Designing a nanobody against a Streptomyces RNase A-like domain-containing protein

Target: MTAGNAFPGVAHTLDEHVGISDARAIELAGRKSSGRNSVFVDHSTAQQVADYAVAFNKTRIKNWLRGSQQQLPFSGRFGANTSLGNTFYADGTRVATGNGYFIQLTRAKGHPGGFYISTLYPK

Starting nanobody, numbered sequentially along the chain: QVQLQESGGGLVQAGGSLRLSCAASGNTVFIDSMGWYRQAPGKEREFVAGIDVEIPPRYADSVKGRFTISRDNAKNTVYLQMNSLKPEDTAVYYCAVSESDDIDLIRYIQYWGQGTQVTVSS

In silico complex, binder last:
């Protein structure tokens, strides 16, 4: 997934967190050591969070790109008191998230802007 | 803007015990998970143990049953009790902090301590 304003395209690493069935999310939760997998309410929400995260953190990202670190993970909040999605547990439990997100960027010289979003999920 | 201060490393005979501590300071409100990684000379840094507020601690297979991780949330401090130490446990041990669920994924680690040496003699 890329930011809509600066980085067009679909981030394939979001296949675990966007547009998947409840059953798939529960299966993924069972494969993770944390026992959890969070999913955005829809693709539009995920894209808006991605765009916001990149835009709001522009200075942090620019500074990271001048260094040598391969990944840049960070968190933040989007909107006010609005659930961005659901957290699924291996036992089938589903809990609405808050308005938080976790995002990781990965350096990639061939991509627009020099990076792509390698993961993004609601918290 | 999280600073990590490790302590408790040292030299110990095989079969012995050590207890590592790591105190987090600074902007700690977003910390979700804390843990320990280790790196032996010439090897990659590897996950040892991790803990968050919602799920049971997680351990690398090589340390299960011998190491115990615990957390004091009031002090923002994580501990690693290392029992039945073996020469292959010799490494620099690094405290790790993440704002993600996935302390055992090195690519999600945001803050690292400076490391503390643990040396296990045979």
């Amino acid at each position: 997934m890329t930011a809509g304003n600066a980085f067009p395209g679909v981030a394939h690493t979001l296949d675990e967190h966007v547009g998947i069935s409840d059953a798939r999310a529960i299966e993924l939760a069972g494969r993770k050591s944390s026992g959890r997998n969070s999913v955005f309410v829809d693709h539009s929400t995920a894209q808006q969070v991605a765009d916001y995260a990149v835009a709001f953190n522009k200075t942090r990202i620019k500074n990271w790109l001048r260094g040598s670190q391969q990944q840049l993970p960070f968190s933040g909040r989007f909107g006010a008191n609005t659930s961005l999605g659901n957290t699924f547990y291996a036992d089938g439990t589903r809990v609405a998230t808050g308005n938080g997100y976790f995002i990781q960027l990965t350096r990639a010289k061939g991509h627009p802007g020099g990076f792509y979003i390698s993961t993004l999920y609601p918290k | 803007q999280v600073q990590l201060q490790e302590s408790g490393g040292g030299l110990v005979q095989a079969g012995g015990s050590l207890r590592l501590s790591c105190a987090a300071s600074g902007n700690t409100v977003f910390i979700d998970s804390m843990g320990w990684y280790r790196q032996a000379p010439g090897k990659e840094r590897e996950f040892v143990a991790g803990i968050d507020v919602e799920i049971p601690p997680r351990y690398a297979d090589s340390v299960k049953g011998r190491f115990t991780i615990s957390r004091d949330n009031a002090k923002n401090t994580v501990y690693l009790q290392m029992n039945s130490l073996k020469p292959e446990d010799t490494a620099v041990y690094y405290c790790a902090v993440s704002e993600s669920d996935d302390i055992d994924l090195i690519r999600y680690i945001q803050y690292w301590g400076q490391g503390t040496q643990v040396t296990v003699s045979s």

All structures and binding effects described here are computer predictions, not laboratory measurements.

1. The first mutant is I55V, in CDR2, where the binder's isoleucine rests against target S34. The predicted interaction with the target is essentially unaffected. Valine still reaches S34, so the extra carbon seems dispensable. The starting design remains the template, the best design so far and the basis for the next mutant.

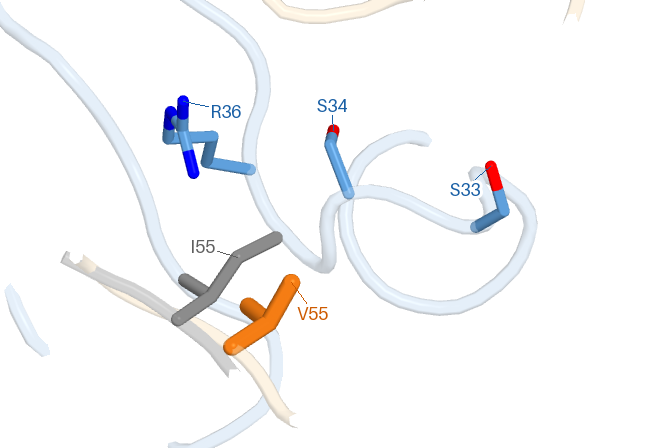
I55V near target S33, S34 and R36, with the old side chain gray, the new one orange and target residues blue. The close-ups each come from a single predicted structure, whose polar contacts are dashed; the description keeps to bonds found in a majority of the models.

2. Next comes R58G+D101N+R107H. Binder R58 touches target S33 and S34, D101 forms a salt bridge with target R36 and a backbone hydrogen bond to Y121, and R107 contacts target Q104. The modelled bond is about as strong as in the template, which stays. G58 loses contact, N101 trades the salt bridge for a hydrogen bond, and H107 keeps a backbone bond to Q104 while reaching target Q71. Gains and losses may cancel.

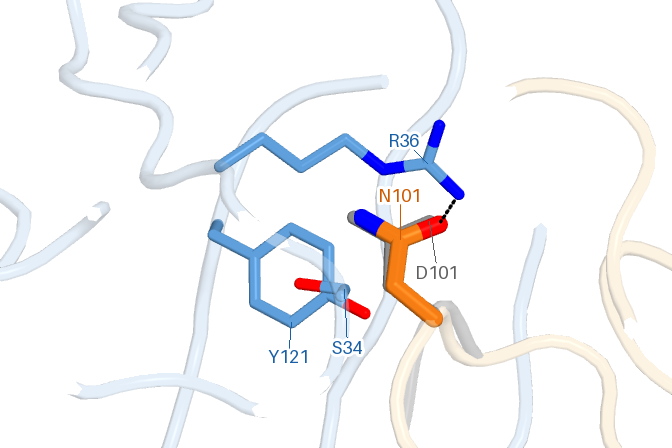
D101N with target S34, R36 and Y121.

3. In E54D+I55L+R107P, the replaced residues supply a salt bridge to target R36, packing on S34 and a backbone bond to Q104, respectively. Per the model, binding moves downward, and the mutant is dropped. No reliable pose emerges. Proline lacks an amide hydrogen and constrains the backbone, so it might disturb the Q104 bond, but the CDR2 mutations could also be responsible.

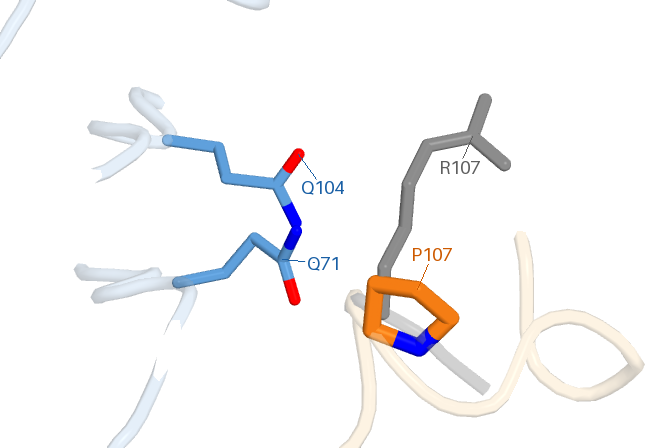
R107P with target Q71 and Q104.

4. Y108T changes a CDR3 tyrosine that lies against target F102, Q104 and T119 and hydrogen-bonds to T119. With threonine here, predicted affinity falls sharply, so tyrosine stays. The model cannot place this binder with confidence. Threonine has a hydroxyl too, but is probably too short to cover the strand surface that the aromatic ring spans.

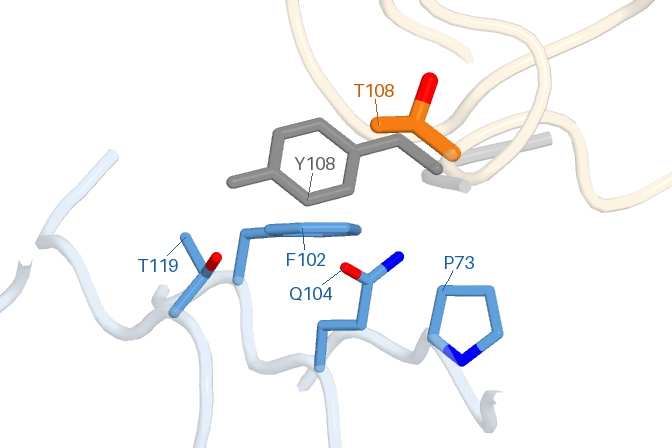
Y108T with target P73, F102, Q104 and T119.

5. R107Y replaces the CDR3 arginine that leans on target Q104 and bonds to it through the backbone. Compared with the template, this binder shows little change in computed affinity and is not adopted. Tyrosine settles against target Q71, and the backbone bond survives. As with histidine, the main chain seems to matter more than the side chain.

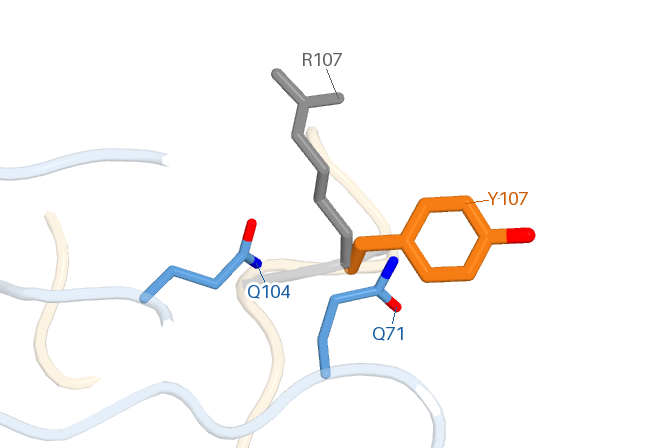
R107Y with target Q71 and Q104.

6. E54G+R58N+Q110N alters the binder's E54 salt bridge to target R36, its R58 contacts with S33 and S34, and its Q110 packing on P73. The combination is likely neutral for binding, and the template stands. Neither G54 nor N58 holds a steady contact, while N110 stays on target P73 and hydrogen-bonds to its backbone. The two CDR2 side chains may contribute little, or the new bond may compensate.

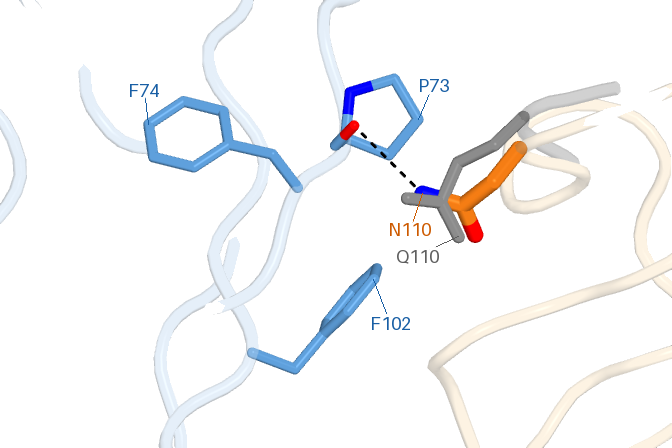
Q110N with target P73, F74 and F102.

7. Consider F30W+D101Y+D104P. Binder F30, in CDR1, only grazes target S75 and R77, D101 engages target R36 and Y121, and D104 hydrogen-bonds to target S33. The predicted interaction suffers, and the mutant is set aside. Its pose is uncertain. Removing two carboxylates from CDR3 while adding bulk and a proline may disrupt the loop, though no single mutation can be blamed.

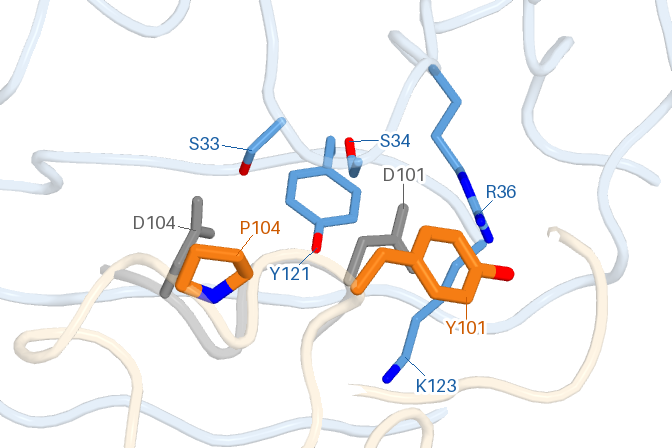
D101Y+D104P with target S33, S34, R36, Y121 and K123.

8. E99L replaces a CDR3 glutamate that hydrogen-bonds to both the side chain and backbone of target S75, and through its own backbone to target K123. The computed bond is far weaker than in the template, so glutamate stays. No dependable pose is found. Leucine's side chain cannot form hydrogen bonds, which presumably leaves S75 without its polar partner.

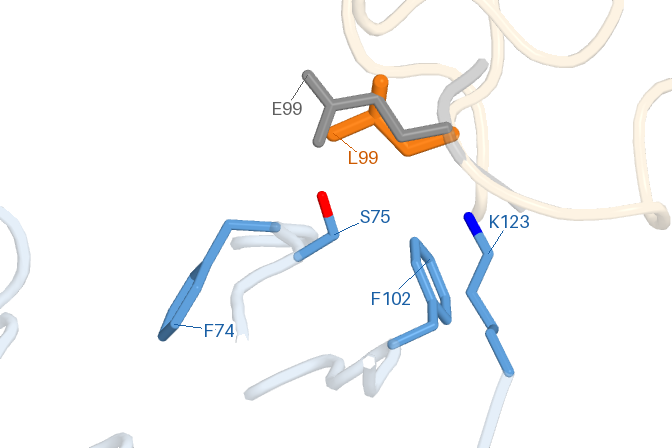
E99L overlaid on the template's pose, with target F74, S75, F102 and K123.

9. F30V+D101G+Y108G changes the binder's light touch on target S75 and R77, its salt bridge from position 101 to R36, and its ring on F102, Q104 and T119. Per the model, binding moves steeply downward, and the mutant is discarded. The docking is unresolved. Losing the ring could be enough, as Y108T suggests, although the other mutations may contribute.

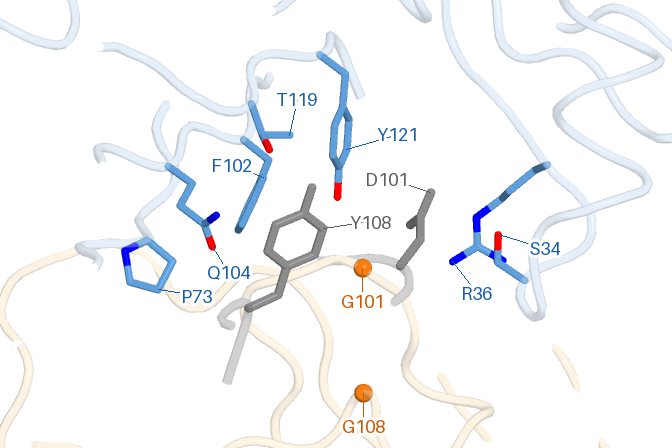
D101G+Y108G with target S34, R36, P73, F102, Q104, T119 and Y121.

10. In R58Y+S100W+D101Q, binder R58 starts out on target S33 and S34, S100 against target F102, and D101 paired with target R36. With these mutations, expected affinity falls a long way, and the template is kept. The model finds no convincing arrangement. Tryptophan may overcrowd the space that serine occupies, but its effect cannot be separated from the others.

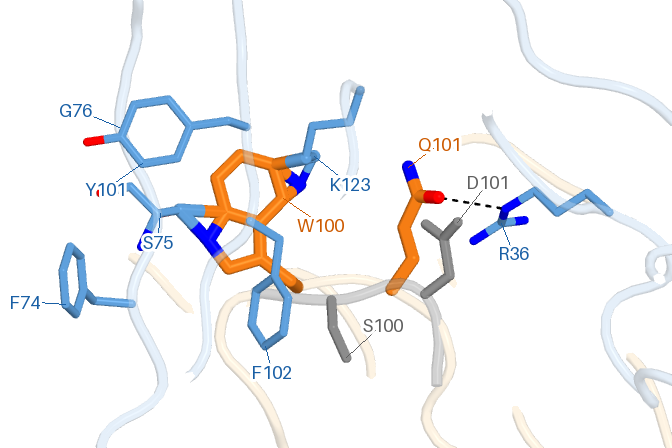
S100W+D101Q with target R36, F74, S75, G76, Y101, F102 and K123.

11. I109V trims a CDR3 residue that only brushes target P73. Compared with the template, the mutant shows a predicted loss of affinity and is not kept. Its pose is uncertain, and such a marginal contact does not explain the result.

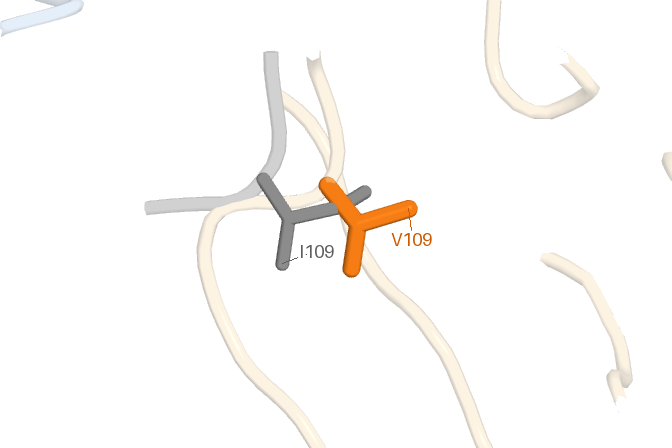
I109V, with no target residue close enough to draw.

12. P56R replaces a CDR2 proline that has no lasting contact with the target. The mutation is likely beneficial for binding, and this mutant becomes the template. R56 lies against target Y89, as binder E54 now does, and binder D32 gains a salt bridge to target R36, while I55 leaves target S34. The long arginine probably helps by reaching the aromatic ring, and removing proline may also let the loop adjust.

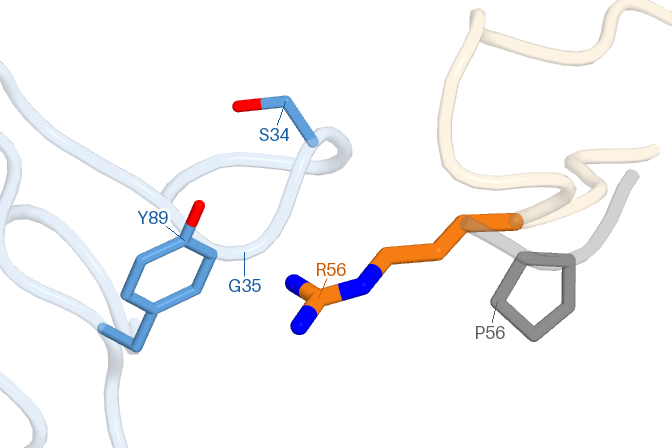
P56R with target S34, G35 and Y89.

13. Next is V29S+R58D+R107S. Binder V29 skims target R77, R58 contacts target S33 and S34, and R107 has its backbone bond to target Q104. The modelled interaction benefits, and all three mutations are carried forward. S29 makes no steady contact, D58 retains the hydrogen bond to S33, and S107 adds a further hydrogen bond to Q104. Binder R56 now hydrogen-bonds to target Y89 and lies against R36 despite their like charges. Short polar side chains and less positive charge may suit this basic surface, but the credit cannot be divided.

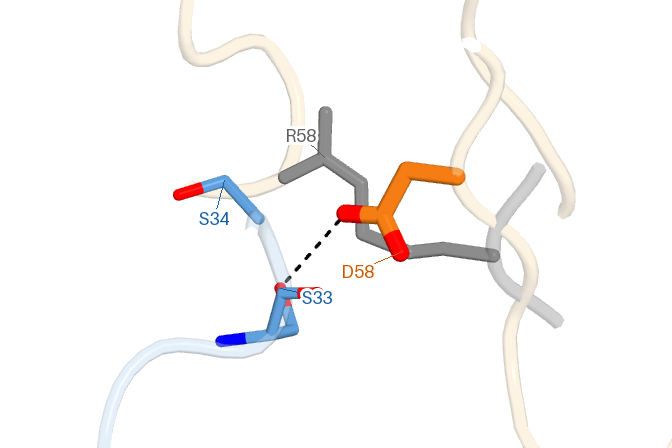
R58D with target S33 and S34.

14. In F30G+D102R+I109V, binder F30 scarcely reaches target S75, D102 hydrogen-bonds to target S34 and forms a salt bridge with R36, and I109 has no steady contact. The predicted bond is stronger than in the template, which this mutant replaces. G30 and V109 remain peripheral, while R102 packs against target K32 and S34. Trading a salt bridge for a like-charged neighbor would normally cost something, so the contacts leave the gain largely unexplained. I109V fared poorly alone on an earlier template, so its effect may depend on context.

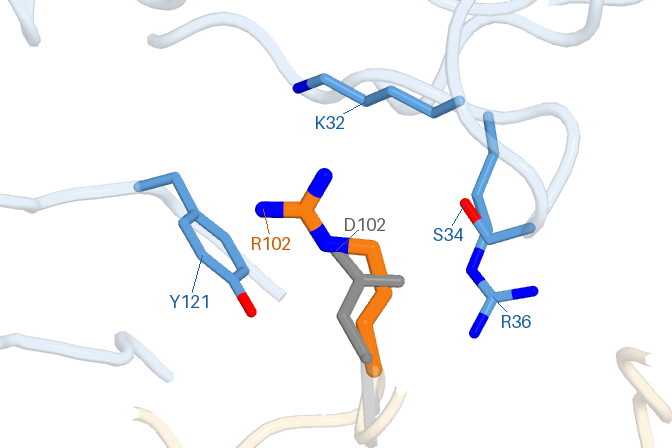
D102R with target K32, S34, R36 and Y121.

15. G30A+S100N+D104T alters binder G30, at the fringe of target S75; S100, which touches target F102 and now hydrogen-bonds to Y121; and D104, bonded to target S33. Per the model, binding moves far downward, and the template stays. No reliable pose appears. Asparagine may fit poorly in serine's place, or threonine may fail to hold S33, but neither is tested alone.

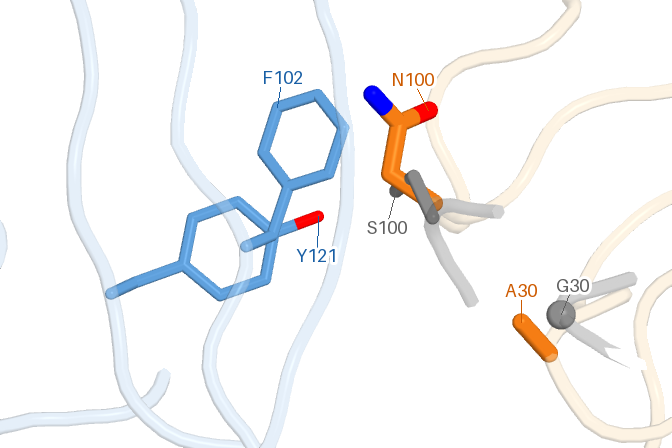
S100N+G30A with target F102 and Y121.

16. D32G+E99M+S100R replaces the binder's salt bridge to target K123, its glutamate on F74 and S75, and its serine beside F102 and Y121. With these mutations, computed affinity falls heavily, and the mutant is dropped. Its placement is unresolved. Methionine, like leucine, probably cannot satisfy S75, and losing two acids while adding an arginine may also be costly near K123.

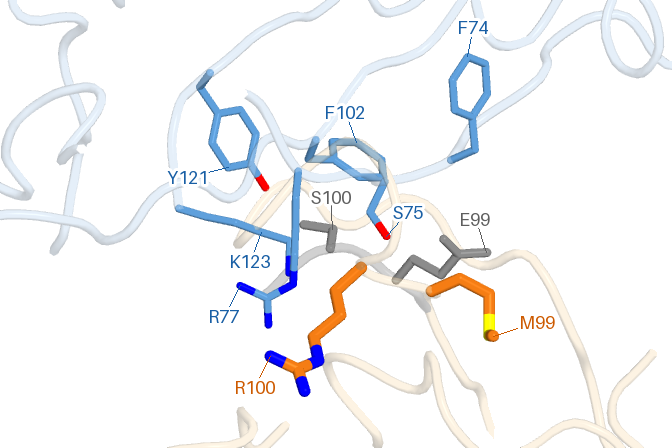
E99M+S100R overlaid on the template's pose, with target F74, S75, R77, F102, Y121 and K123.

The best design overall is mutant 14, carrying V29S+F30G+P56R+R58D+D102R+R107S+I109V. It has a confidently modelled interface and is predicted to bind far better than the starting nanobody.

Final sequence: QVQLQESGGGLVQAGGSLRLSCAASGNTSGIDSMGWYRQAPGKEREFVAGIDVEIRPDYADSVKGRFTISRDNAKNTVYLQMNSLKPEDTAVYYCAVSESDRIDLISYVQYWGQGTQVTVSS

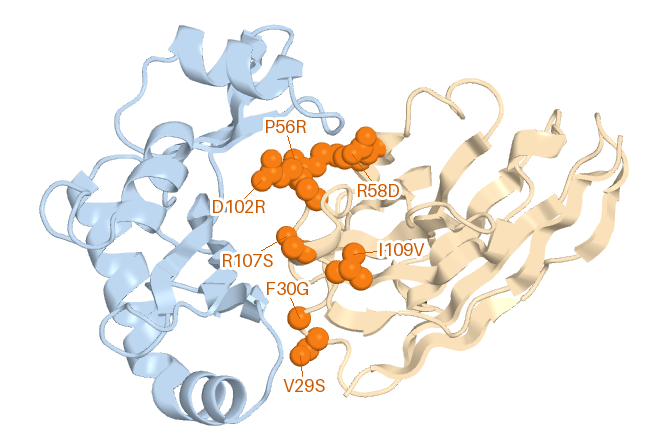
The final complex, with the target pale blue, the binder pale orange and side chains that differ from the start as orange spheres.

Against this target, the predictions favor a binder whose CDR3 carries most of the interface. Single mutations argue for glutamate at 99 to hydrogen-bond with target S75, tyrosine at 108 to cover target F102 and Q104, and arginine at 56 in CDR2 to reach target Y89. The best design also keeps binder D32 paired with target K123, D52 and D101 with target R36, and D58 and D104 with target S33, although these are not tested individually. Binder position 100 appears to suit a small serine, and 107 accepts varied side chains provided the backbone bond to target Q104 survives.

The predictions discourage a hydrophobic residue at binder position 99 or a small one at 108. More tentatively, since the evidence comes from combined mutations, they disfavor larger side chains at 100 and proline at 104 or 107. Positive charge need not be avoided everywhere, as binder R56 and R102 both sit beside basic target residues in the best design.